Fitting a minibinder to a Hymenobacter STAS domain

The surface this minibinder covers, on a STAS domain-containing protein from Hymenobacter, runs from a set of strands across neighbouring loops to a helix. It mixes hydrophobic side chains with polar and acidic ones, and the 64-residue binder lays its second and third helices over it.

The target sequence: MEIQREILPESYLLILTDEENSLLDQETLALALRSAVRSGKPSIWVDCSQLHRLPAPTISLLVGYYRRLQQRNVQLVLCHLDDSLQHAFSQTSAATQVPVVPTLLDADLYCHAHLAGAPRASA

The starting binder: MESLKEKLDRYYELIESGKASKEEALAMAKEGERELIANLKENGREAVRKFIKVLVAAQKILRQ

Computed backbone of the complex, before any changes:
């Protein structure tokens, strides 16, 4: 698995890539998420356009980081989930709390609205 | 024929020079993202970084 990292003015972008015959490496993802938190950016974007699967351990890791980041007022947003990935992700009730938007541009609009002091905790 | 990287450079310059309206900057960011994602493996990291520049430039205009 390979993770591309990009630094934006108010966000840290992770682009996740897996291989057809292997699971997303949990340690690699955890290290990337830790780096994103250490950046001090108010939001973290996780792009899923290059993923073939979202196995349950990967979903649990993302949900766990989402909950911890909420406590620190850091947004975690997923984007570019195709229909099969979105179905897999929404099968877990805890995962339904994590924001999922279609595109990187939508992630930007979502996170900017929250940085401008417009709370969206119930939506 | 304009490559994605050349298109993204042109979008960035139009937005940063003030020649793009809010509506045009939004359309450029949407089109640039669509093309980037469709060919991400072939375009590589340079195209991603060029798109990020376009996105950031468009953000500044959209916040005005």
């Amino acid at each position: 698995m390979e993770i591309q990292r990009e630094i934006l003015p108010e966000s840290y972008l992770l682009i996740l890539t897996d291989e057809e015959n292997s699971l997303l490496d949990q340690e690699t993802l955890a290290l990337a998420l830790r780096s994103a938190v250490r950046s001090g950016k108010p939001s973290i974007w996780v792009d899923c356009s290059q993923l073939h699967r979202l196995p349950a351990p990967t979903i649990s890791l993302l949900v766990g980081y989402y909950r911890r980041l909420q406590q620190r007022n850091v947004q975690l947003v997923l984007c570019h989930l195709d229909d099969s990935l979105q179905h897999a992700f929404s099968q877990t009730s805890a995962a339904t709390q994590v924001p999922v938007v279609p595109t990187l541009l939508d992630a930007d609009l979502y996170c900017h609205a929250h940085l401008a002091g417009a709370p969206r905790a119930s939506a | 024929m304009e490559s994605l990287k050349e298109k993204l450079d042109r979008y960035y310059e139009l937005i940063e020079s003030g020649k793009a309206s809010k509506e045009e900057a939004l359309a450029m960011a949407k089109e640039g993202e669509r093309e980037l994602i469709a060919n991400l493996k072939e375009n590589g990291r340079e195209a991603v970084r060029k798109f990020i520049k376009v996105l950031v430039a468009a953000q500044k205009i959209l916040r005005q």

Every structure and binding effect described here is a computed prediction, with nothing measured. Each round makes substitutions in the incumbent, the best binder so far, and they are carried forward only if the variant outranks it.

What happens with A29→F + L55→Q + Q59→L + R63→F? The variant ranks worse and adopts a different pose. On helix 3, binder L55 gives up its packing against target W45 and L105, Q59 its hydrogen bond to target D108, and R63 its links to target E10 and H112. The new hydrophobic side chains find other contacts, which apparently do not compensate.

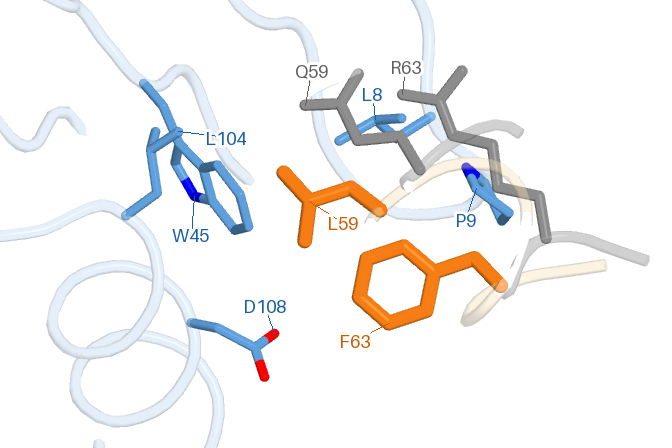
R63→F and Q59→L near target L8, P9, L104 and D108, with the old binder laid onto the new pose, old side chains gray, new ones orange and target residues blue. Dashes in these pictures mark polar contacts in a single prediction; the text follows the consensus of the predictions, so the two can differ.

How does A29→R + V48→N + Q59→N fare? It scores far below the incumbent, and no reliable pose emerges. Binder V48 normally rests against Q4, E6 and I15 on the target's strands. A polar asparagine may suit that spot poorly, but the other substitutions could be just as responsible.

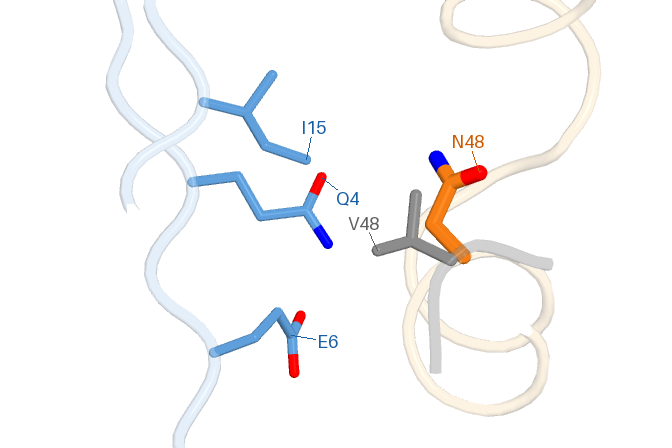
V48→N, laid onto the earlier pose, with target Q4, E6 and I15.

Does I37→V, on helix 2, make a difference? Yes, the design is predicted to bind more weakly. Isoleucine reaches both S49 and H80 in the target's loops, whereas valine, one carbon smaller, keeps only H80. The lost packing is the likely cost.

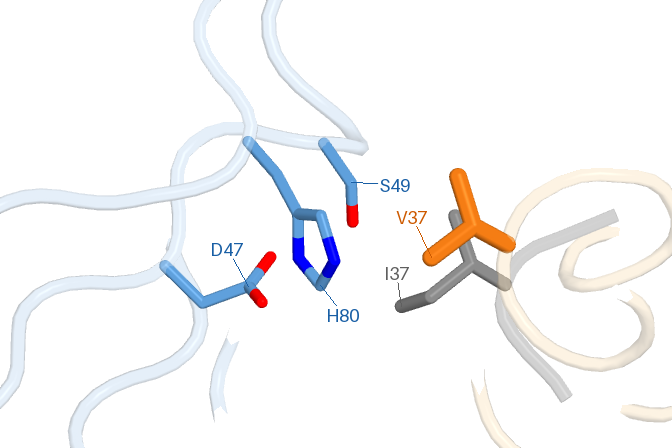
I37→V beside target D47, S49 and H80.

What about R45→N, on helix 3? It scores below the incumbent. Asparagine still lies against target Q4 but, being short and neutral, cannot keep arginine's salt bridge to target E2. Binder R63 gains a salt bridge to target D108, seemingly too little to offset the loss of length or charge.

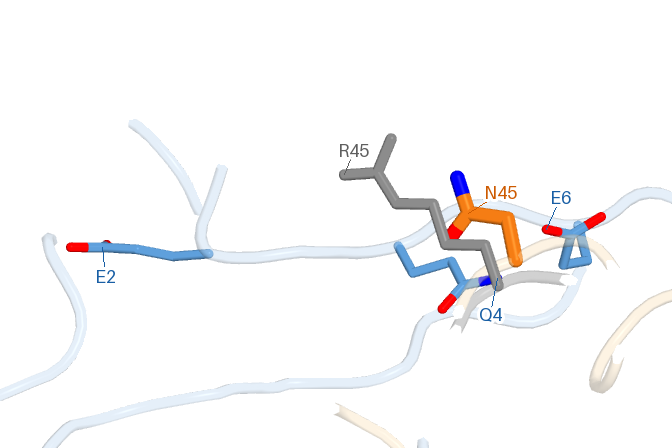
R45→N with target E2, Q4 and E6.

Where does E33→D + L40→E + R45→Y + Q59→L land? Far below the incumbent, in a shifted pose. Binder D33 retains the hydrogen bonds to target H80 and the backbone of L104 and L105. However, Y45 lacks the salt bridge to target E2, L59 cannot hydrogen-bond to target D108, and E40 puts a charge where leucine sat. Any of these might contribute.

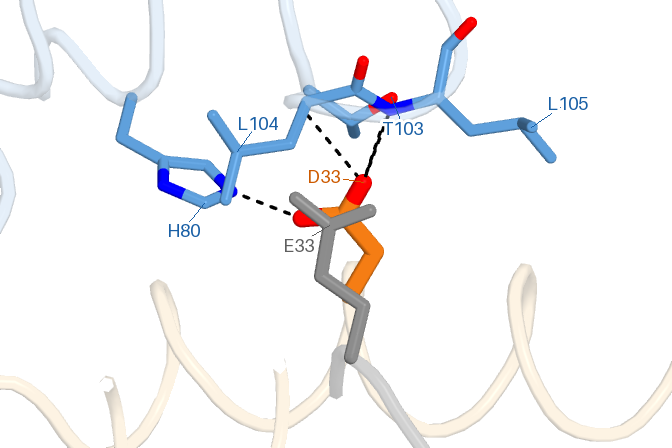
E33→D among target H80, T103, L104 and L105.

What comes of K30→I + I37→N + I52→F + V56→F? Predicted binding is much weaker. The phenylalanines touch more of the target, with F52 adding L13 and W45 and F56 adding L8. Yet the pose shifts, and binder N37 trades packing on target S49 and H80 for a hydrogen bond to H80. Perhaps the bulky rings gain their contacts by displacing the binder.

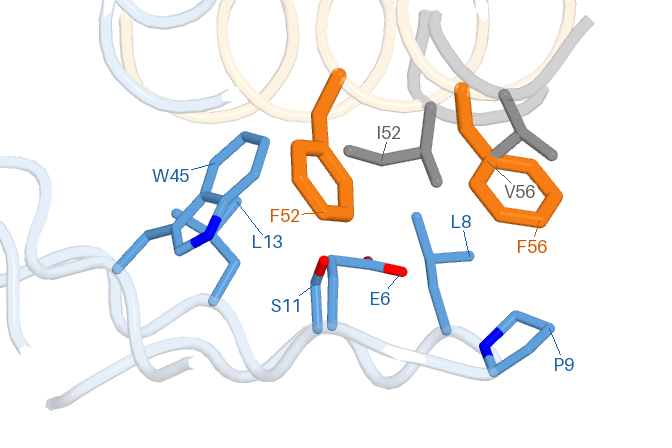
I52→F and V56→F with target L8, P9, L13 and W45.

And L40→H alone, on helix 2? It ranks far worse. Leucine sits against target Q50, while histidine only grazes it, and binder V48 loses its contact with target Q4. A rigid, polar ring seems a poor substitute for an aliphatic chain here.

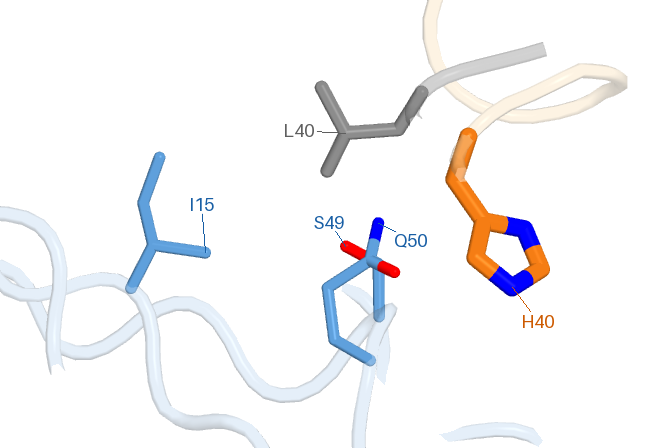
L40→H near target I15, S49 and Q50.

How does the binder take K41→A + R45→H + I52→Y + R63→A? It scores far below the incumbent and cannot be placed on the target with confidence. The substitutions remove the arginines that paired with target E2 and E10 and put a large ring where isoleucine met target E6 and L8. Lost charge pairing and crowding are both plausible causes.

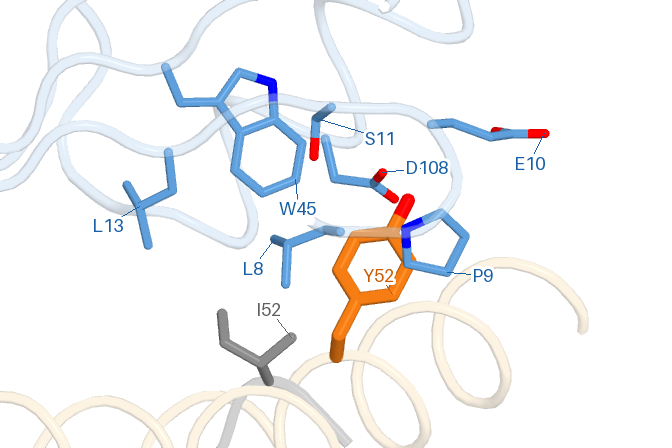
I52→Y with target L8, P9, L13 and W45.

What does L40→M do? The variant is predicted to bind more tightly and becomes the incumbent. Methionine keeps leucine's contact with target Q50 and also reaches target I15. Its longer, flexible, unbranched chain probably lets it span the gap from the loop to this hydrophobic strand residue.

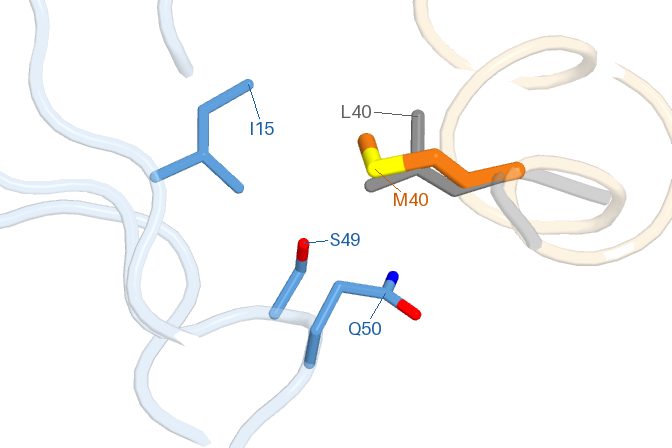
L40→M near target I15, S49 and Q50.

How does A29→T + K30→Q + M40→E, all on helix 2, compare? It ranks far worse. Binder T29 and Q30 both lie against target L105, but E40 loses target I15, and binder I37 slips off target S49. A carboxylate replacing a hydrophobic contact is the natural suspect, although this round does not isolate it.

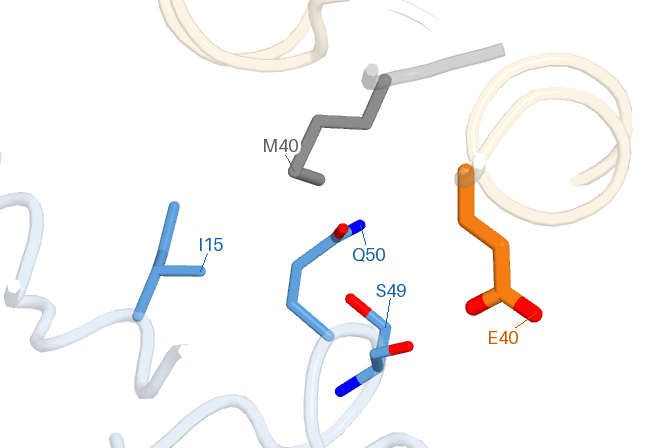
M40→E alongside target I15, S49 and Q50.

What follows from E33→S + M40→I + I52→V? The design falls far below the incumbent, with no dependable pose. Binder E33 had hydrogen-bonded to target H80 and the backbone of L104 and L105, a span serine is probably too short to cover. The other substitutions may also disturb packing against target I15 and L8.

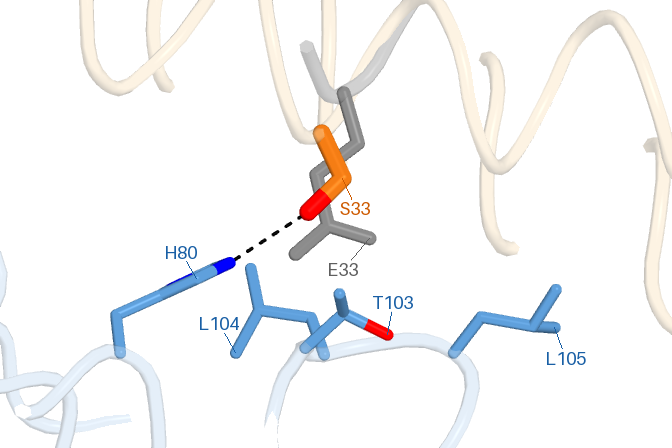
E33→S with target H80, T103, L104 and L105.

Where does E33→L + R49→L + F51→T + L55→F rank? Far worse than the incumbent, and its placement is uncertain. Leucine side chains can make neither binder E33's hydrogen bonds nor R49's salt bridge to target E6. Meanwhile binder F51 and L55, which covered target L104, W45 and L105, both change shape. The effects cannot be separated.

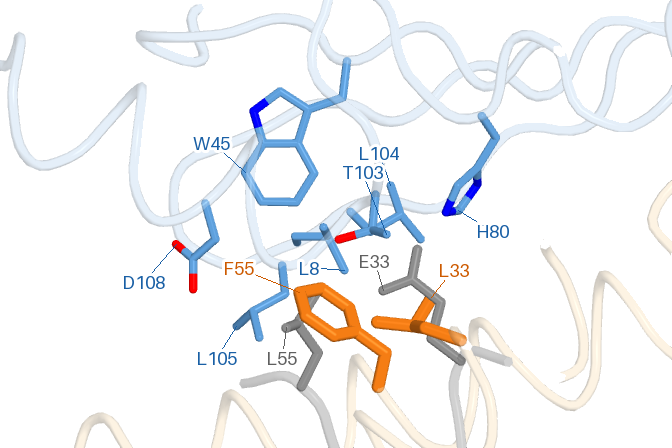
E33→L and L55→F with target W45, H80, L104 and L105.

What is the effect of I37→V + V56→L + Q59→S? It scores above the incumbent, and all three are carried forward. Binder V37 now touches both target S49 and H80, and its backbone hydrogen-bonds to target Q50. L56 stays on target P9, while S59 hydrogen-bonds to target D108, which glutamine was by now only resting against. Binder L55 adds contacts with target L104 and D108, though K30 leaves target L105 and R63 loses its salt bridge to target E10. Since I37→V ranked worse alone, its effect may depend on its neighbours, including M40, or the other substitutions may outweigh its cost.

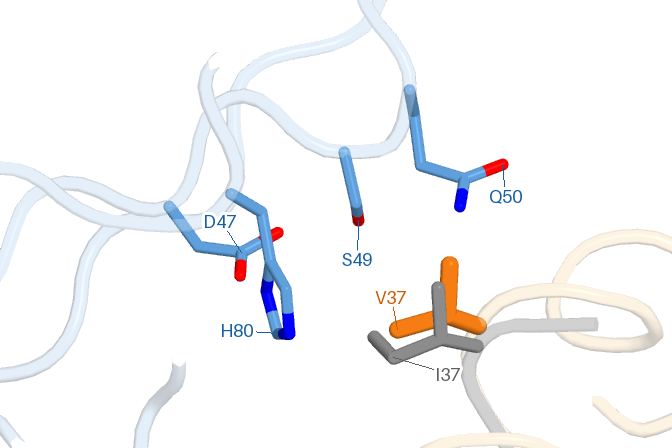
I37→V beside target S49, Q50 and H80.

How about K19→S + L26→E + K30→R + R45→K? Predicted binding is tighter, making this the new incumbent. On helix 2, binder K30 had no steady contact, but R30 hydrogen-bonds to target T103, lies against L105 and forms a salt bridge with D106. Arginine's long stem and charged tip suit that mixture, so it is the likeliest contributor, though untested alone. Binder S19, in a loop, has no lasting contact, E26 merely brushes target L105, and K45 keeps target Q4.

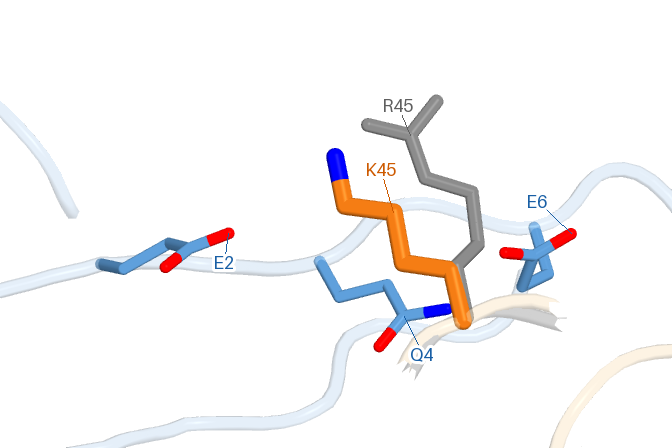
R45→K with target E2, Q4 and E6.

Does I52→N, on helix 3, change the ranking? Hardly, as it scores about level with the incumbent, and isoleucine stays. Asparagine keeps the contact with target L8 and drops the one with E6. This suggests that the position does not strictly need a hydrophobic side chain.

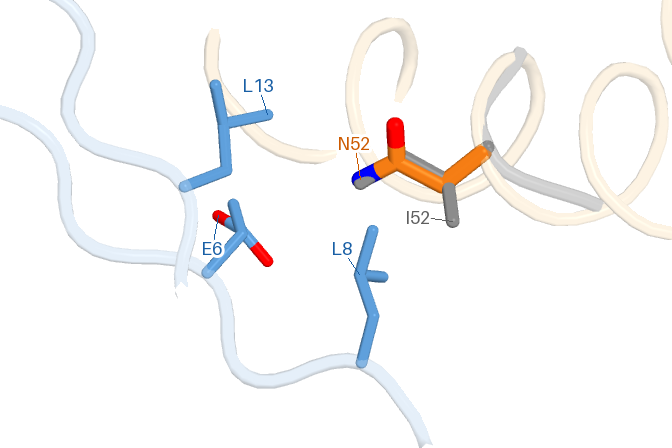
I52→N near target E6, L8 and L13.

What does M40→I + K41→R + S59→R bring? The variant is predicted to bind more weakly. Binder R59 replaces serine's hydrogen bond with salt bridges to target E10 and D108, I40 keeps target I15 and Q50, and R41 only skims the surface. Elsewhere, binder R30 loses its hydrogen bond to target T103, and L62 and R63 come off target L109. Those losses may outweigh the new charge pairs.

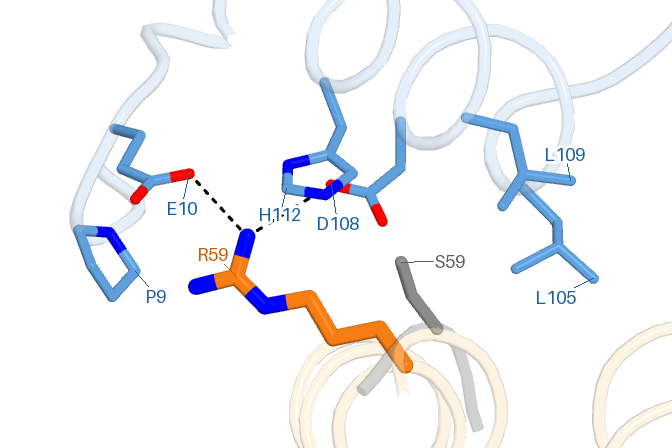
S59→R with target E10, D108, L109 and H112.

What happens with E33→D by itself? It ranks about the same, so glutamate remains. The shorter aspartate keeps the hydrogen bond to target H80 and the packing on T103, but loses the bonds to the backbone of target L104 and L105. The contacts do not explain why that costs so little, but the result suggests that aspartate alone did not cause the drop in round five.

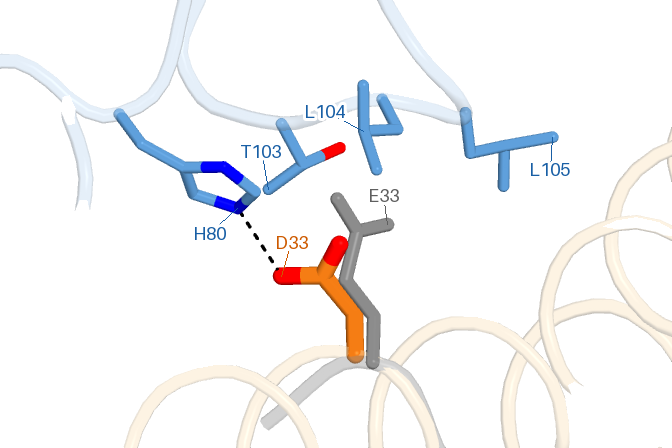
E33→D beside target H80, T103, L104 and L105.

How does E33→F + I52→V + L56→I + L62→E turn out? It scores far below the incumbent and yields no trustworthy pose. Phenylalanine removes the binder's carboxylate beside target H80, and E62 puts a charge where leucine on helix 3 covered target L105 and L109. Either could be damaging, and the subtler substitutions cannot be ruled out.

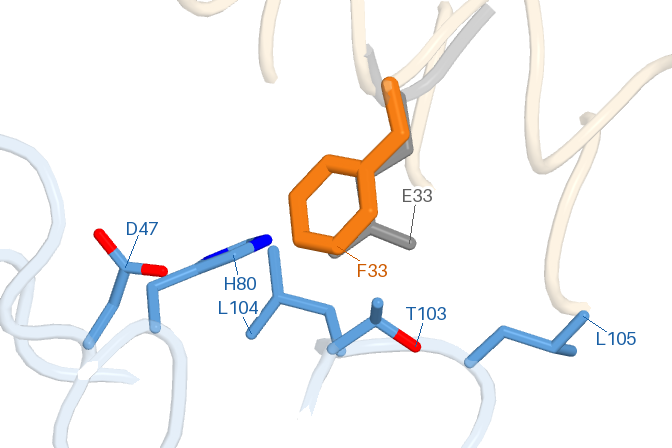
E33→F, laid onto the earlier pose, with target H80, T103, L104 and L105.

The best design overall is the incumbent from round fourteen, which carries K19→S + L26→E + K30→R + I37→V + L40→M + R45→K + V56→L + Q59→S. It ranks far better than the start, and its interface is predicted with confidence.

Its sequence: MESLKEKLDRYYELIESGSASKEEAEAMAREGERELVANMKENGKEAVRKFIKVLLAASKILRQ

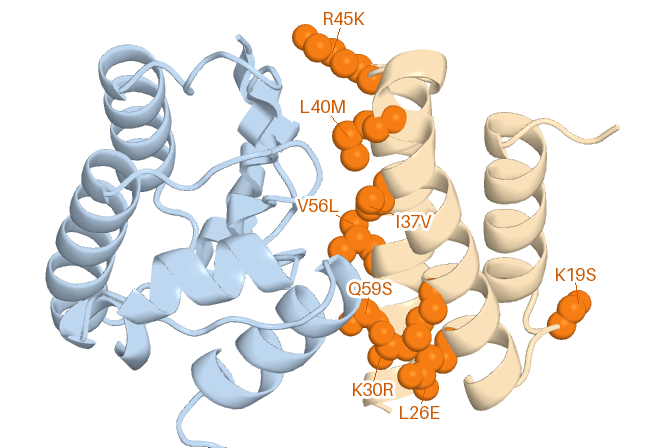
The whole final complex, with the target pale blue, the binder pale orange and the side chains that differ from the start as orange spheres.

So what does this target want from a binder? On helix 2, the predictions favor a flexible hydrophobic side chain at position 40, reaching target I15 and Q50. Methionine there is the only substitution that improves the ranking on its own. They also favor an acid at 33 facing target H80, either glutamate or aspartate, and a branched aliphatic residue at 37 that touches both target S49 and H80. Arginine at 30, beside target T103 and D106, looks useful, though it arrives as part of a group.

On helix 3, the favored design sets hydrophobic V48, F51, L55, L56 and L62 against target I15, L104, W45, P9 and L109 respectively. Around them, long basic side chains at 45 and 49 meet target Q4 and E6, a small hydrogen-bond donor at 59 meets target D108, and R63 rests on target H112. Position 52 accepts either isoleucine or asparagine.

The predictions argue against histidine at binder position 40 and asparagine at 45. With less certainty, because these appear only alongside other substitutions, they also disfavor glutamate at 40, aromatic rings at 52 and any loss of the acid at 33. Extra packing or salt bridges are not enough to lift a design's ranking when they come with a displaced pose, and even in place they must be weighed against the contacts given up.